Student: The target is a bacterial DUF2442 domain-containing protein: MVYFVVRTEITNISNHGVWLLSNDRELFLSYDDFPWFRDAPVGKILKVEEPTPDHFYWPDLDVDIGIETIEHPERFPLKFK

The starting antibody Fv, numbered sequentially along each chain, is: VH: EVQLQQSGAELVRPGALVKLSCKASGFTISDYNIHWVKQRPEQGLELIGWIYPRFGLIIYDPKFQDKASITADTSSNTAYLQLSSLTSEDTAVYYCARRQIGKGDYWGQGTTLTVSS VL: DIKMTQSPSSMSASLGESVTITCKASRDIYKLLSWYQQKPWKSPKTLIYYAKNLEDGVPSRFSGSGSGQDYSLTISSLESDDTATYYCLQQDFLSMTFGSGTKLELK

This is the structural model for those sequences.
């Protein structure tokens, strides 16, 4: 019998951004591209879900992000001001 | 219960400035993304932008970054949309909305803005 | 930018029939797609989120499906109350795009 476990967790929070592990992939969310994480409480940052594959959700911050947005934020039109 | 109450209809002249309001009840706006959406009869729905009031984070669609100013006053639990240099293209219904996946979306009733030359 | 191509733009159908509305994204949107219903002079109402999940209080005759770039809303056993315009919405933290809408009229 083979059990399939999906793991999604924050592995590191540094001076420059947040590291997210999803099924053996490490993803980096910089504060320059995702300023929500710079001032958010650690407990809210750590609480991440992956409701469907490659879609990440922070329930206490109400942030939905697809993996392409994390890997290539420059491709997306909305900009912080 | 959760409600978003928007300010009343506006009739304004071209070149003017208008500030629309969206007052929340049943929740505290500080902890939610508050969106502003424009709807013209022939154009459907367009995002203007949104605000996360607790951190003062404001995001605009590029088409609106020189037209719109989104703010919030957490003490009055109210979000605002200011539109400047009005033209006939700004004649529309403007909605505010709170969106949270799996917990429902709540929309204001809309504010009709008419820009008449 | 992400483009959302919604079809058809309008349709007519009879009570009790089933209809399907489609939205195609210009690239993968990872099921970050919602379906909205809007009746004349009313604000939009969410029907479906994350492509297939029904909002509370939405009848089960509404169903959503899809992944990647291709998504659909199916309304079975049409009732007169279903006369409305339907929109898809793609939403990500840095991207939010509505489909152009589908007007549904009952014959």
């Amino acid at each position: 019998m083979v059990y399939f476990v999906v793991r999604t967790e924050i592995t590191n929070i540094s001076n420059h951004g947040v590291w997210l592990l999803s099924n053996d992939r490490e993803l980096f969310l910089s504060y320059d591209d995702f300023p929500w994480f710079r001032d958010a409480p650690v407990g809210k940052i750590l609480k991440v879900e992956e409701p469907t594959p490659d879609h990440f959700y922070w329930p206490d911050l109400d942030v939905d992000i697809g993996i392409e947005t994390i890997e290539h934020p420059e491709r997306f039109p909305l900009k912080f001001k | 219960e959760v409600q978003l109450q928007q300010s009343g209809a506006e009739l304004v002249r071209p070149g003017a400035l208008v500030k629309l309001s969206c007052k929340a009840s049943g929740f505290t706006i500080s902890d939610y993304n508050i969106h502003w959406v424009k709807q013209r009869p022939e154009q459907g729905l367009e995002l203007i932008g949104w605000i996360y009031p607790r951190f003062g984070l404001i995001i605009y669609d590029p088409k609106f970054q020189d037209k719109a100013s989104i703010t919030a006053d957490t003490s009055s639990n109210t979000a605002y949309l200011q539109l400047s240099s009005l033209t006939s293209e700004d004649t529309a219904v403007y909605y505010c909305a709170r969106r949270q996946i799996g917990k429902g979306d709540y929309w204001g009733q809309g504010t009709t803005l008419t820009v008449s030359s | 930018d992400i483009k959302m191509t919604q079809s058809p733009s309008s349709m007519s159908a009879s009570l009790g029939e089933s209809v399907t509305i489609t939205c195609k994204a210009s690239r993968d949107i990872y099921k970050l797609l919602s379906w909205y219903q809007q009746k004349p002079w009313k604000s939009p109402k969410t029907l479906i989120y994350y492509a297939k999940n029904l909002e509370d209080g939405v009848p089960s005759r509404f169903s959503g499906s899809g992944s990647g770039q291709d998504y659909s809303l199916t309304i079975s056993s049409l009732e007169s109350d279903d006369t409305a315009t339907y929109y898809c919405l793609q939403q990500d933290f840095l991207s939010m795009t509505f489909g152009s809408g589908t007007k549904l009229e009952l014959k």

Tutor: Every structure and effect here is computed, by comparing predicted interfaces, and none is measured.

Student: The first variant pairs VH N33->H with VL Y30->H. What do the old residues touch, and what happens?

Tutor: VH N33 lies against target W36 and hydrogen-bonds to the backbone of D62, while VL Y30 covers target D54, G66, I67 and E68. Predicted binding is about unchanged, so the starting design remains the parent. VH H33 touches only target D62, and VL H30 keeps D54 and I67, suggesting that a smaller ring can serve there.

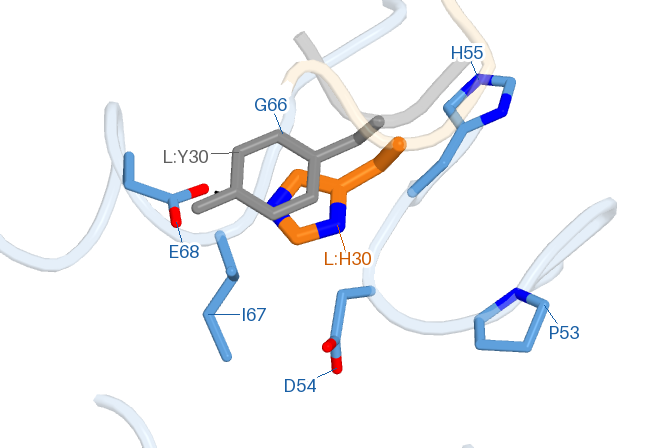
VL Y30->H beside target D54, I67 and E68, with the old side chain gray, the new one orange and target residues blue. Each close-up shows one of several predicted models, with close polar atoms joined by dashes; the text goes by what most predictions agree on, which may be fewer bonds.

Student: What about VL S95->T, in CDR-L3?

Tutor: The serine rests on target F76, and the mutation makes no appreciable difference to predicted binding. Threonine also reaches target P77, so its extra methyl group seems to fit without adding much.

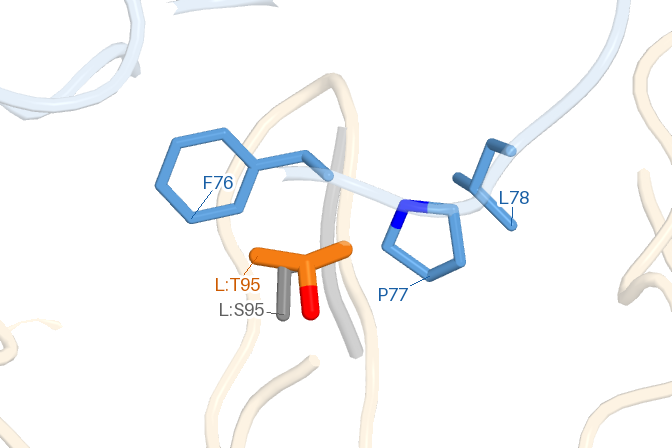
VL S95->T with target F76, P77 and L78.

Student: And VH L57->K with VL K31->N?

Tutor: VH L57 contacts target P35, W36 and F80, and VL K31 contacts target T52. The variant is predicted to bind about as well as the parent. The new lysine loses F80 but keeps the others and hydrogen-bonds to the P35 backbone, perhaps an even trade. The asparagine only grazes T52.

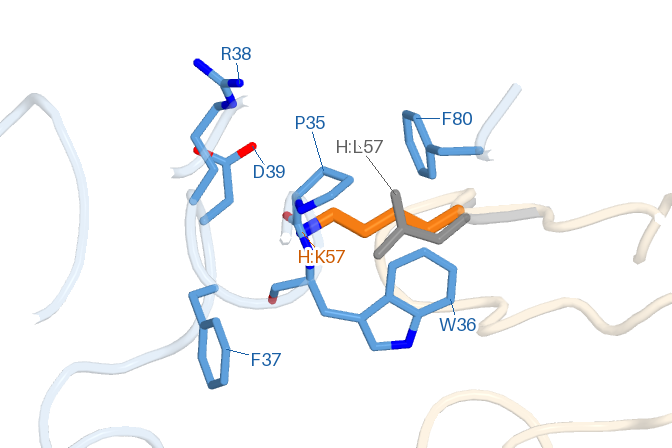
VH L57->K near target P35, W36 and F80.

Student: How do VH I58->L and VH I101->R fare?

Tutor: VH I58 forms a backbone hydrogen bond with target K81, and VH I101, in CDR-H3, just brushes target Y57, D62 and D64. Together the mutations are predicted to improve binding, and this becomes the parent. Leucine keeps the backbone bond, while arginine settles against target Y57. Its positive charge plausibly suits the nearby aspartates, though this variant cannot separate the two mutations.

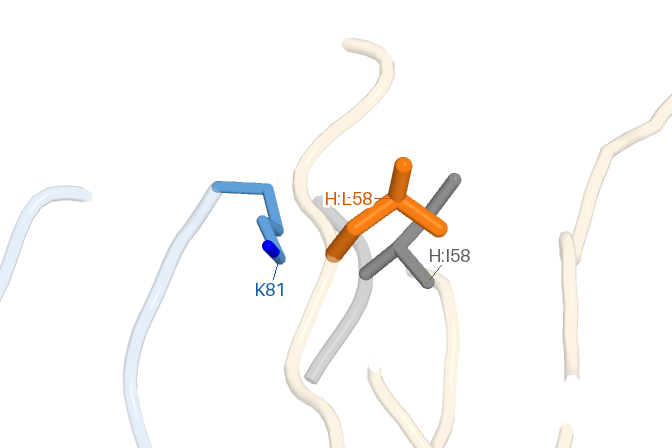
VH I58->L next to target K81.

Student: What does VL Y30->F do?

Tutor: In this parent the tyrosine lies on target D54, I67 and E68, with a backbone hydrogen bond to T52. Predicted binding holds steady, and the parent stays. Phenylalanine preserves all those contacts, so the hydroxyl appears dispensable.

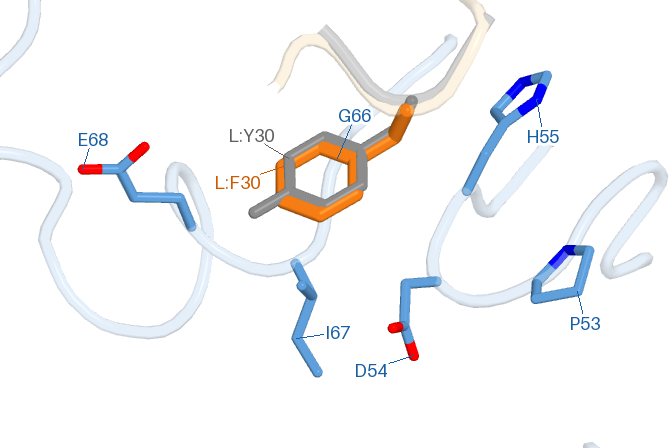
VL Y30->F among target D54, I67 and E68.

Student: Next is VL R27->S with VL L32->F.

Tutor: VL R27 forms a salt bridge with target E68, though it is also near the positive R75. VL L32 sits against target H55 and D64. This variant is predicted to bind more weakly. Serine makes no lasting contact, and phenylalanine keeps leucine's partners, but VL I2 leaves target F76 and VL D92 no longer packs against target T69. The missing salt bridge, the bulkier ring or both could be responsible.

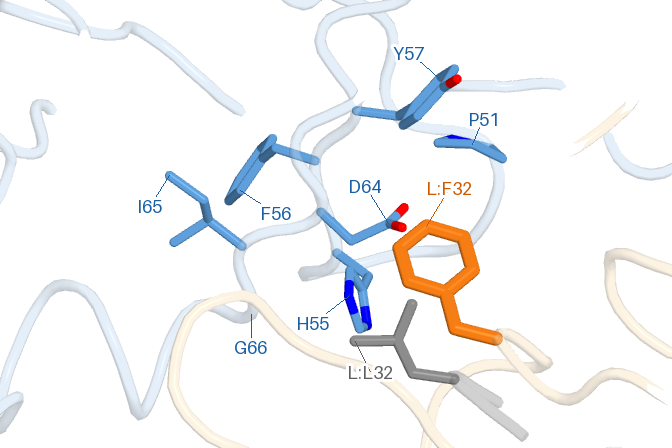
VL L32->F near target H55, D64 and I65.

Student: What happens with VH R101->L?

Tutor: The arginine leans on target Y57, and replacing it brings a large predicted loss. The complex can no longer be placed reliably, so there are no new contacts to read. Arginine's charge or reach may matter, but the similar isoleucine held this position at the start, leaving the size of the loss unexplained.

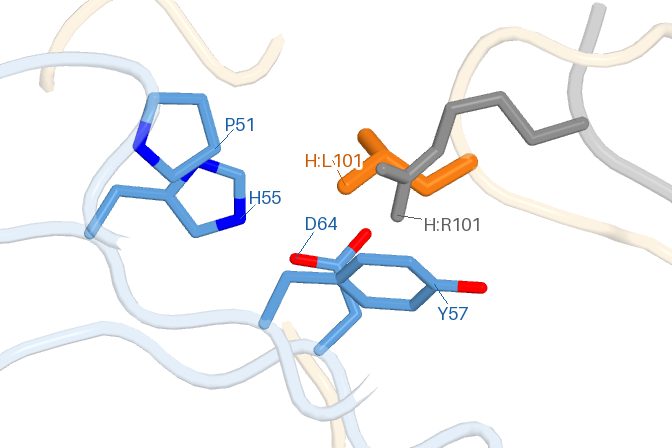
VH R101->L with target H55, Y57 and D64.

Student: And VH R99->K together with VL R27->K?

Tutor: VH R99 hardly meets target D62, while VL R27 pairs with target E68. The prediction shows neither gain nor loss. VH K99 is just as peripheral, and VL K27 retains the salt bridge, so either positive side chain seems adequate opposite E68.

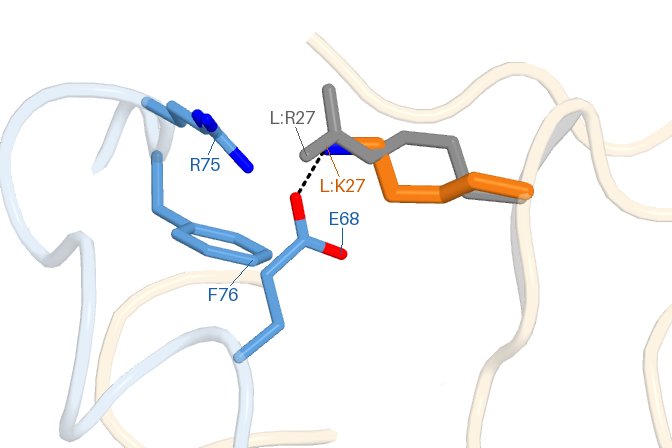
VL R27->K beside target E68, R75 and F76.

Student: What about VL Y30->D?

Tutor: The tyrosine spans target D54, I67 and E68. Aspartate is predicted to impair binding severely, and no dependable arrangement of the complex emerges. It removes the ring shared by tyrosine, histidine and phenylalanine, and would put a negative charge near two acidic target residues, where repulsion is likely.

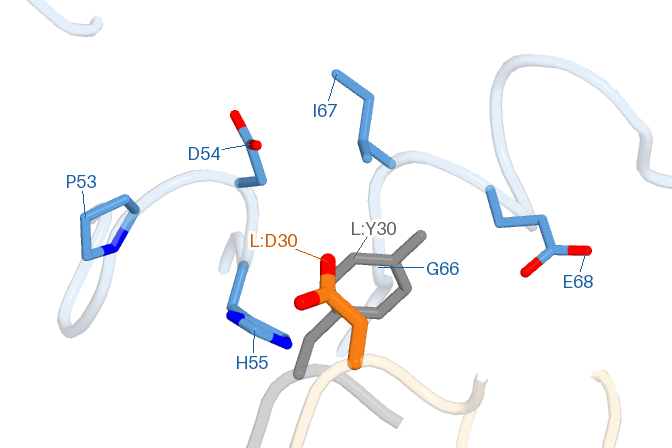
VL Y30->D with target D54, I67 and E68.

Student: How does VH D31->G with VH F55->H turn out?

Tutor: VH D31 has no stable contact with the target, whereas VH F55 rests on target D39 and A40. The result is a predicted loss. Glycine makes no contact either, histidine only skims D39, and VH R54 now lies near the like charge of target K44. Reduced packing is a plausible cause, although glycine could also loosen CDR-H1.

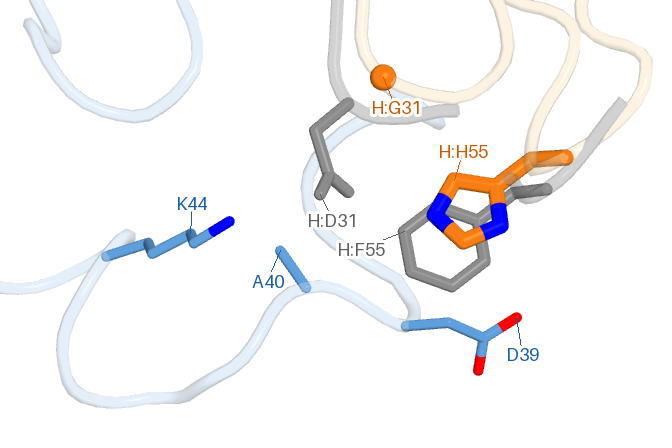
VH F55->H and VH D31->G, shown with target D39, A40 and K44.

Student: What of VL K31->E with VL L32->V?

Tutor: VL K31 touches target T52, and VL L32 touches target H55 and D64. Weaker binding is predicted. Glutamate still meets T52, but valine reaches only H55. VL Y50 also loses its packing against target D64, and VH R101 leaves target Y57. Valine may be too short, and glutamate may be unwelcome on this acidic surface.

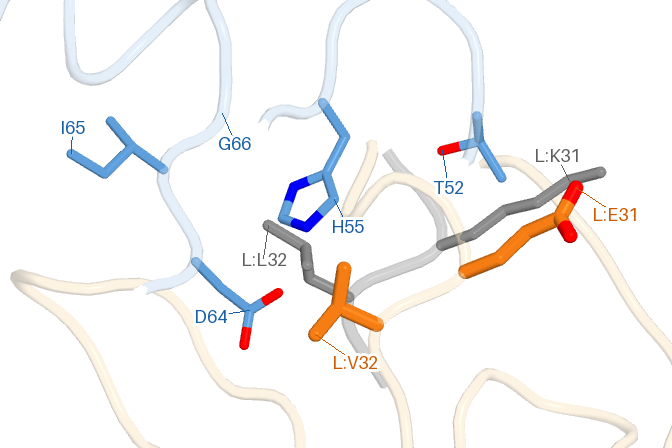
VL L32->V and VL K31->E near target T52, H55 and D64.

Student: And VH Q100->Y with VL Y50->H?

Tutor: VH Q100 has no persistent contact in this parent. VL Y50 lies against target P51, H55 and D64, hydrogen-bonding to D64. The pair yields a predicted gain and is carried forward. VH Y100 rests on target D62 and hydrogen-bonds to the P59 backbone. VL H50 trades P51 for target Y57 and keeps the D64 bond. VH R101 now forms a salt bridge and a backbone hydrogen bond with D62 and touches D64. That better seating may explain the gain, but neither mutation can claim it alone.

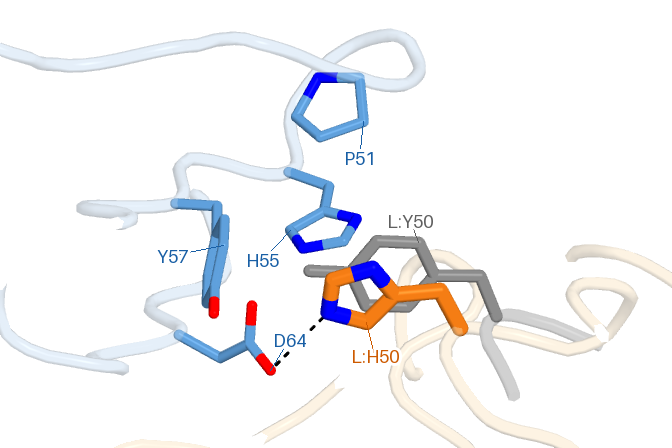
VL Y50->H among target P51, H55, Y57 and D64.

Student: What follows from VH R101->H with VL L32->E?

Tutor: In the new parent, VH R101 makes salt bridges with target D62 and D64, and VL L32 lies on target H55 and D64. The variant is predicted to bind far more weakly. VH H101 touches target Y57 and hydrogen-bonds to D64, but the salt bridges are gone. VL E32 hydrogen-bonds to target H55 yet brings negative charge close to D64, and VL H50 loses its bond to that aspartate. Both mutations probably worsen the charge match.

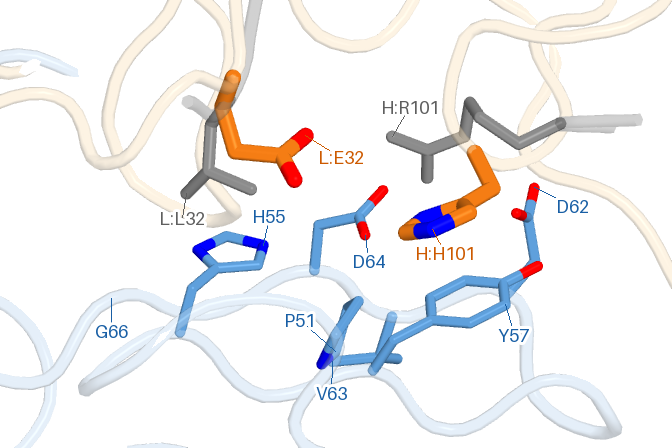
VH R101->H and VL L32->E around target H55, Y57, D62 and D64.

Student: What about VL L32->I alone?

Tutor: Leucine contacts target H55 and D64, and its isomer is predicted to bind more tightly, giving a new parent. Isoleucine keeps both partners and adds target I65, while VL Y30 gains target H55, although a little packing is lost elsewhere. With size and greasiness unchanged, the different branching probably fits this strand surface better.

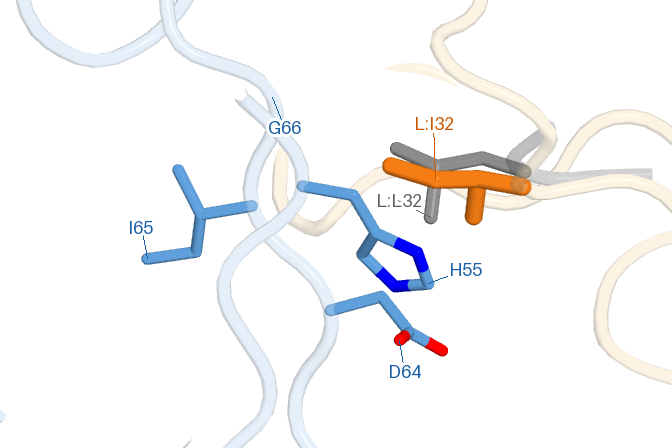
VL L32->I against target H55, D64 and I65.

Student: And VH Y100->K?

Tutor: The tyrosine rests on target D62 and hydrogen-bonds to the backbone of P59. Lysine is predicted to impair binding. It still touches D62, but forms no salt bridge and loses the P59 bond. Tyrosine's ring and hydroxyl apparently offer more here than positive charge does.

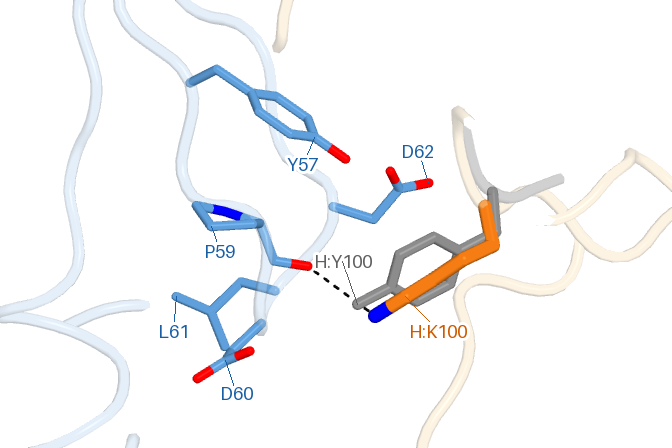
VH Y100->K near target P59, D60 and D62.

Student: What happens with VL I32->V and VL H50->Y?

Tutor: VL I32 contacts target H55, D64 and I65. VL H50 contacts target H55, Y57 and D64, with a hydrogen bond to D64. Predicted binding falls steeply. Valine again touches only H55. Tyrosine keeps the hydrogen bond but packs only against target P51, and VH R101 loses its salt bridge to target D62. These residues likely support one another around the same patch, though the loss cannot be divided between the mutations.

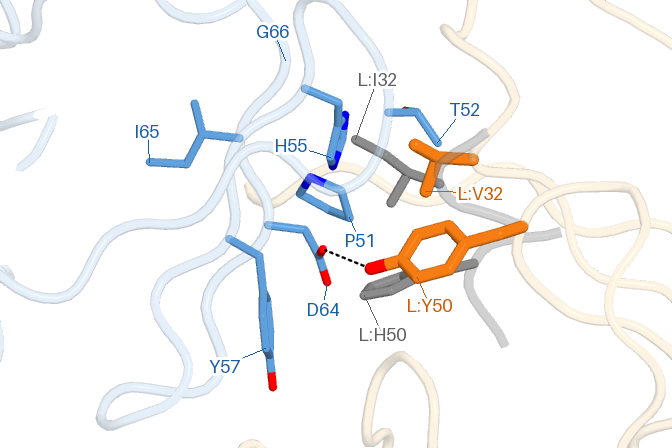
VL H50->Y and VL I32->V with target P51, H55, Y57 and D64.

Student: And VH L58->Y?

Tutor: The leucine lies against target K81, and their backbones share a hydrogen bond. Predicted binding is essentially the same, so the parent stands. Tyrosine keeps both interactions. Isoleucine made the backbone bond too, which suggests that the side chain matters little here.

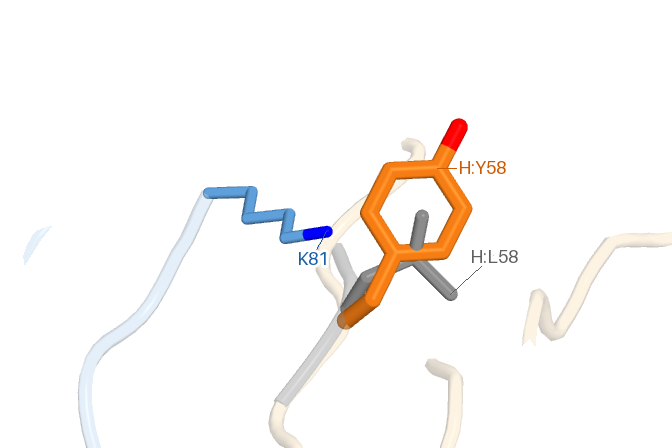
VH L58->Y beside target K81.

Student: Which design comes out best overall?

Tutor: The one carrying VH I58->L, Q100->Y and I101->R with VL L32->I and Y50->H. It is predicted to bind far more tightly than the starting design, with a confidently modelled interface. Its sequence is: VH: EVQLQQSGAELVRPGALVKLSCKASGFTISDYNIHWVKQRPEQGLELIGWIYPRFGLLIYDPKFQDKASITADTSSNTAYLQLSSLTSEDTAVYYCARRYRGKGDYWGQGTTLTVSS VL: DIKMTQSPSSMSASLGESVTITCKASRDIYKILSWYQQKPWKSPKTLIYHAKNLEDGVPSRFSGSGSGQDYSLTISSLESDDTATYYCLQQDFLSMTFGSGTKLELK

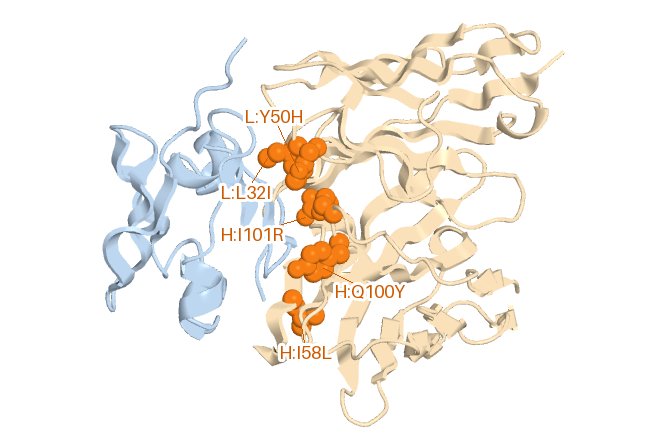
The whole final complex, with the target pale blue, the binder pale orange and side chains that differ from the start as orange spheres.

Student: So what does this target want from a binder?

Tutor: The predictions favor a close fit to the strand surface around target H55, Y57, D62, D64 and I65. That means arginine at VH 101 for the aspartates, tyrosine at VH 100 to reach the P59 backbone, isoleucine at VL 32 and, in that company, histidine at VL 50. Nearby, they favor a ring at VL 30 and a positive side chain at VL 27, facing target E68.

The modelled interface also rests on VL F93 against target F34, W36, V63 and I65, on VL D92 and L94 near target T69, and on backbone pairing with target D64, K79, K81 and L78. VL 92 to 94 are never varied, so their ideal side chains are unknown. Keeping phenylalanine at VH 55 looks prudent, while VH 57, VH 58 and VL 95 tolerate the alternatives tried.

The predictions argue against aspartate at VL 30, leucine at VH 101 and lysine at VH 100. With less certainty, because these come in pairs, they also disfavor glutamate at VL 31 or 32, valine or phenylalanine at VL 32, serine at VL 27 and histidine at VH 101.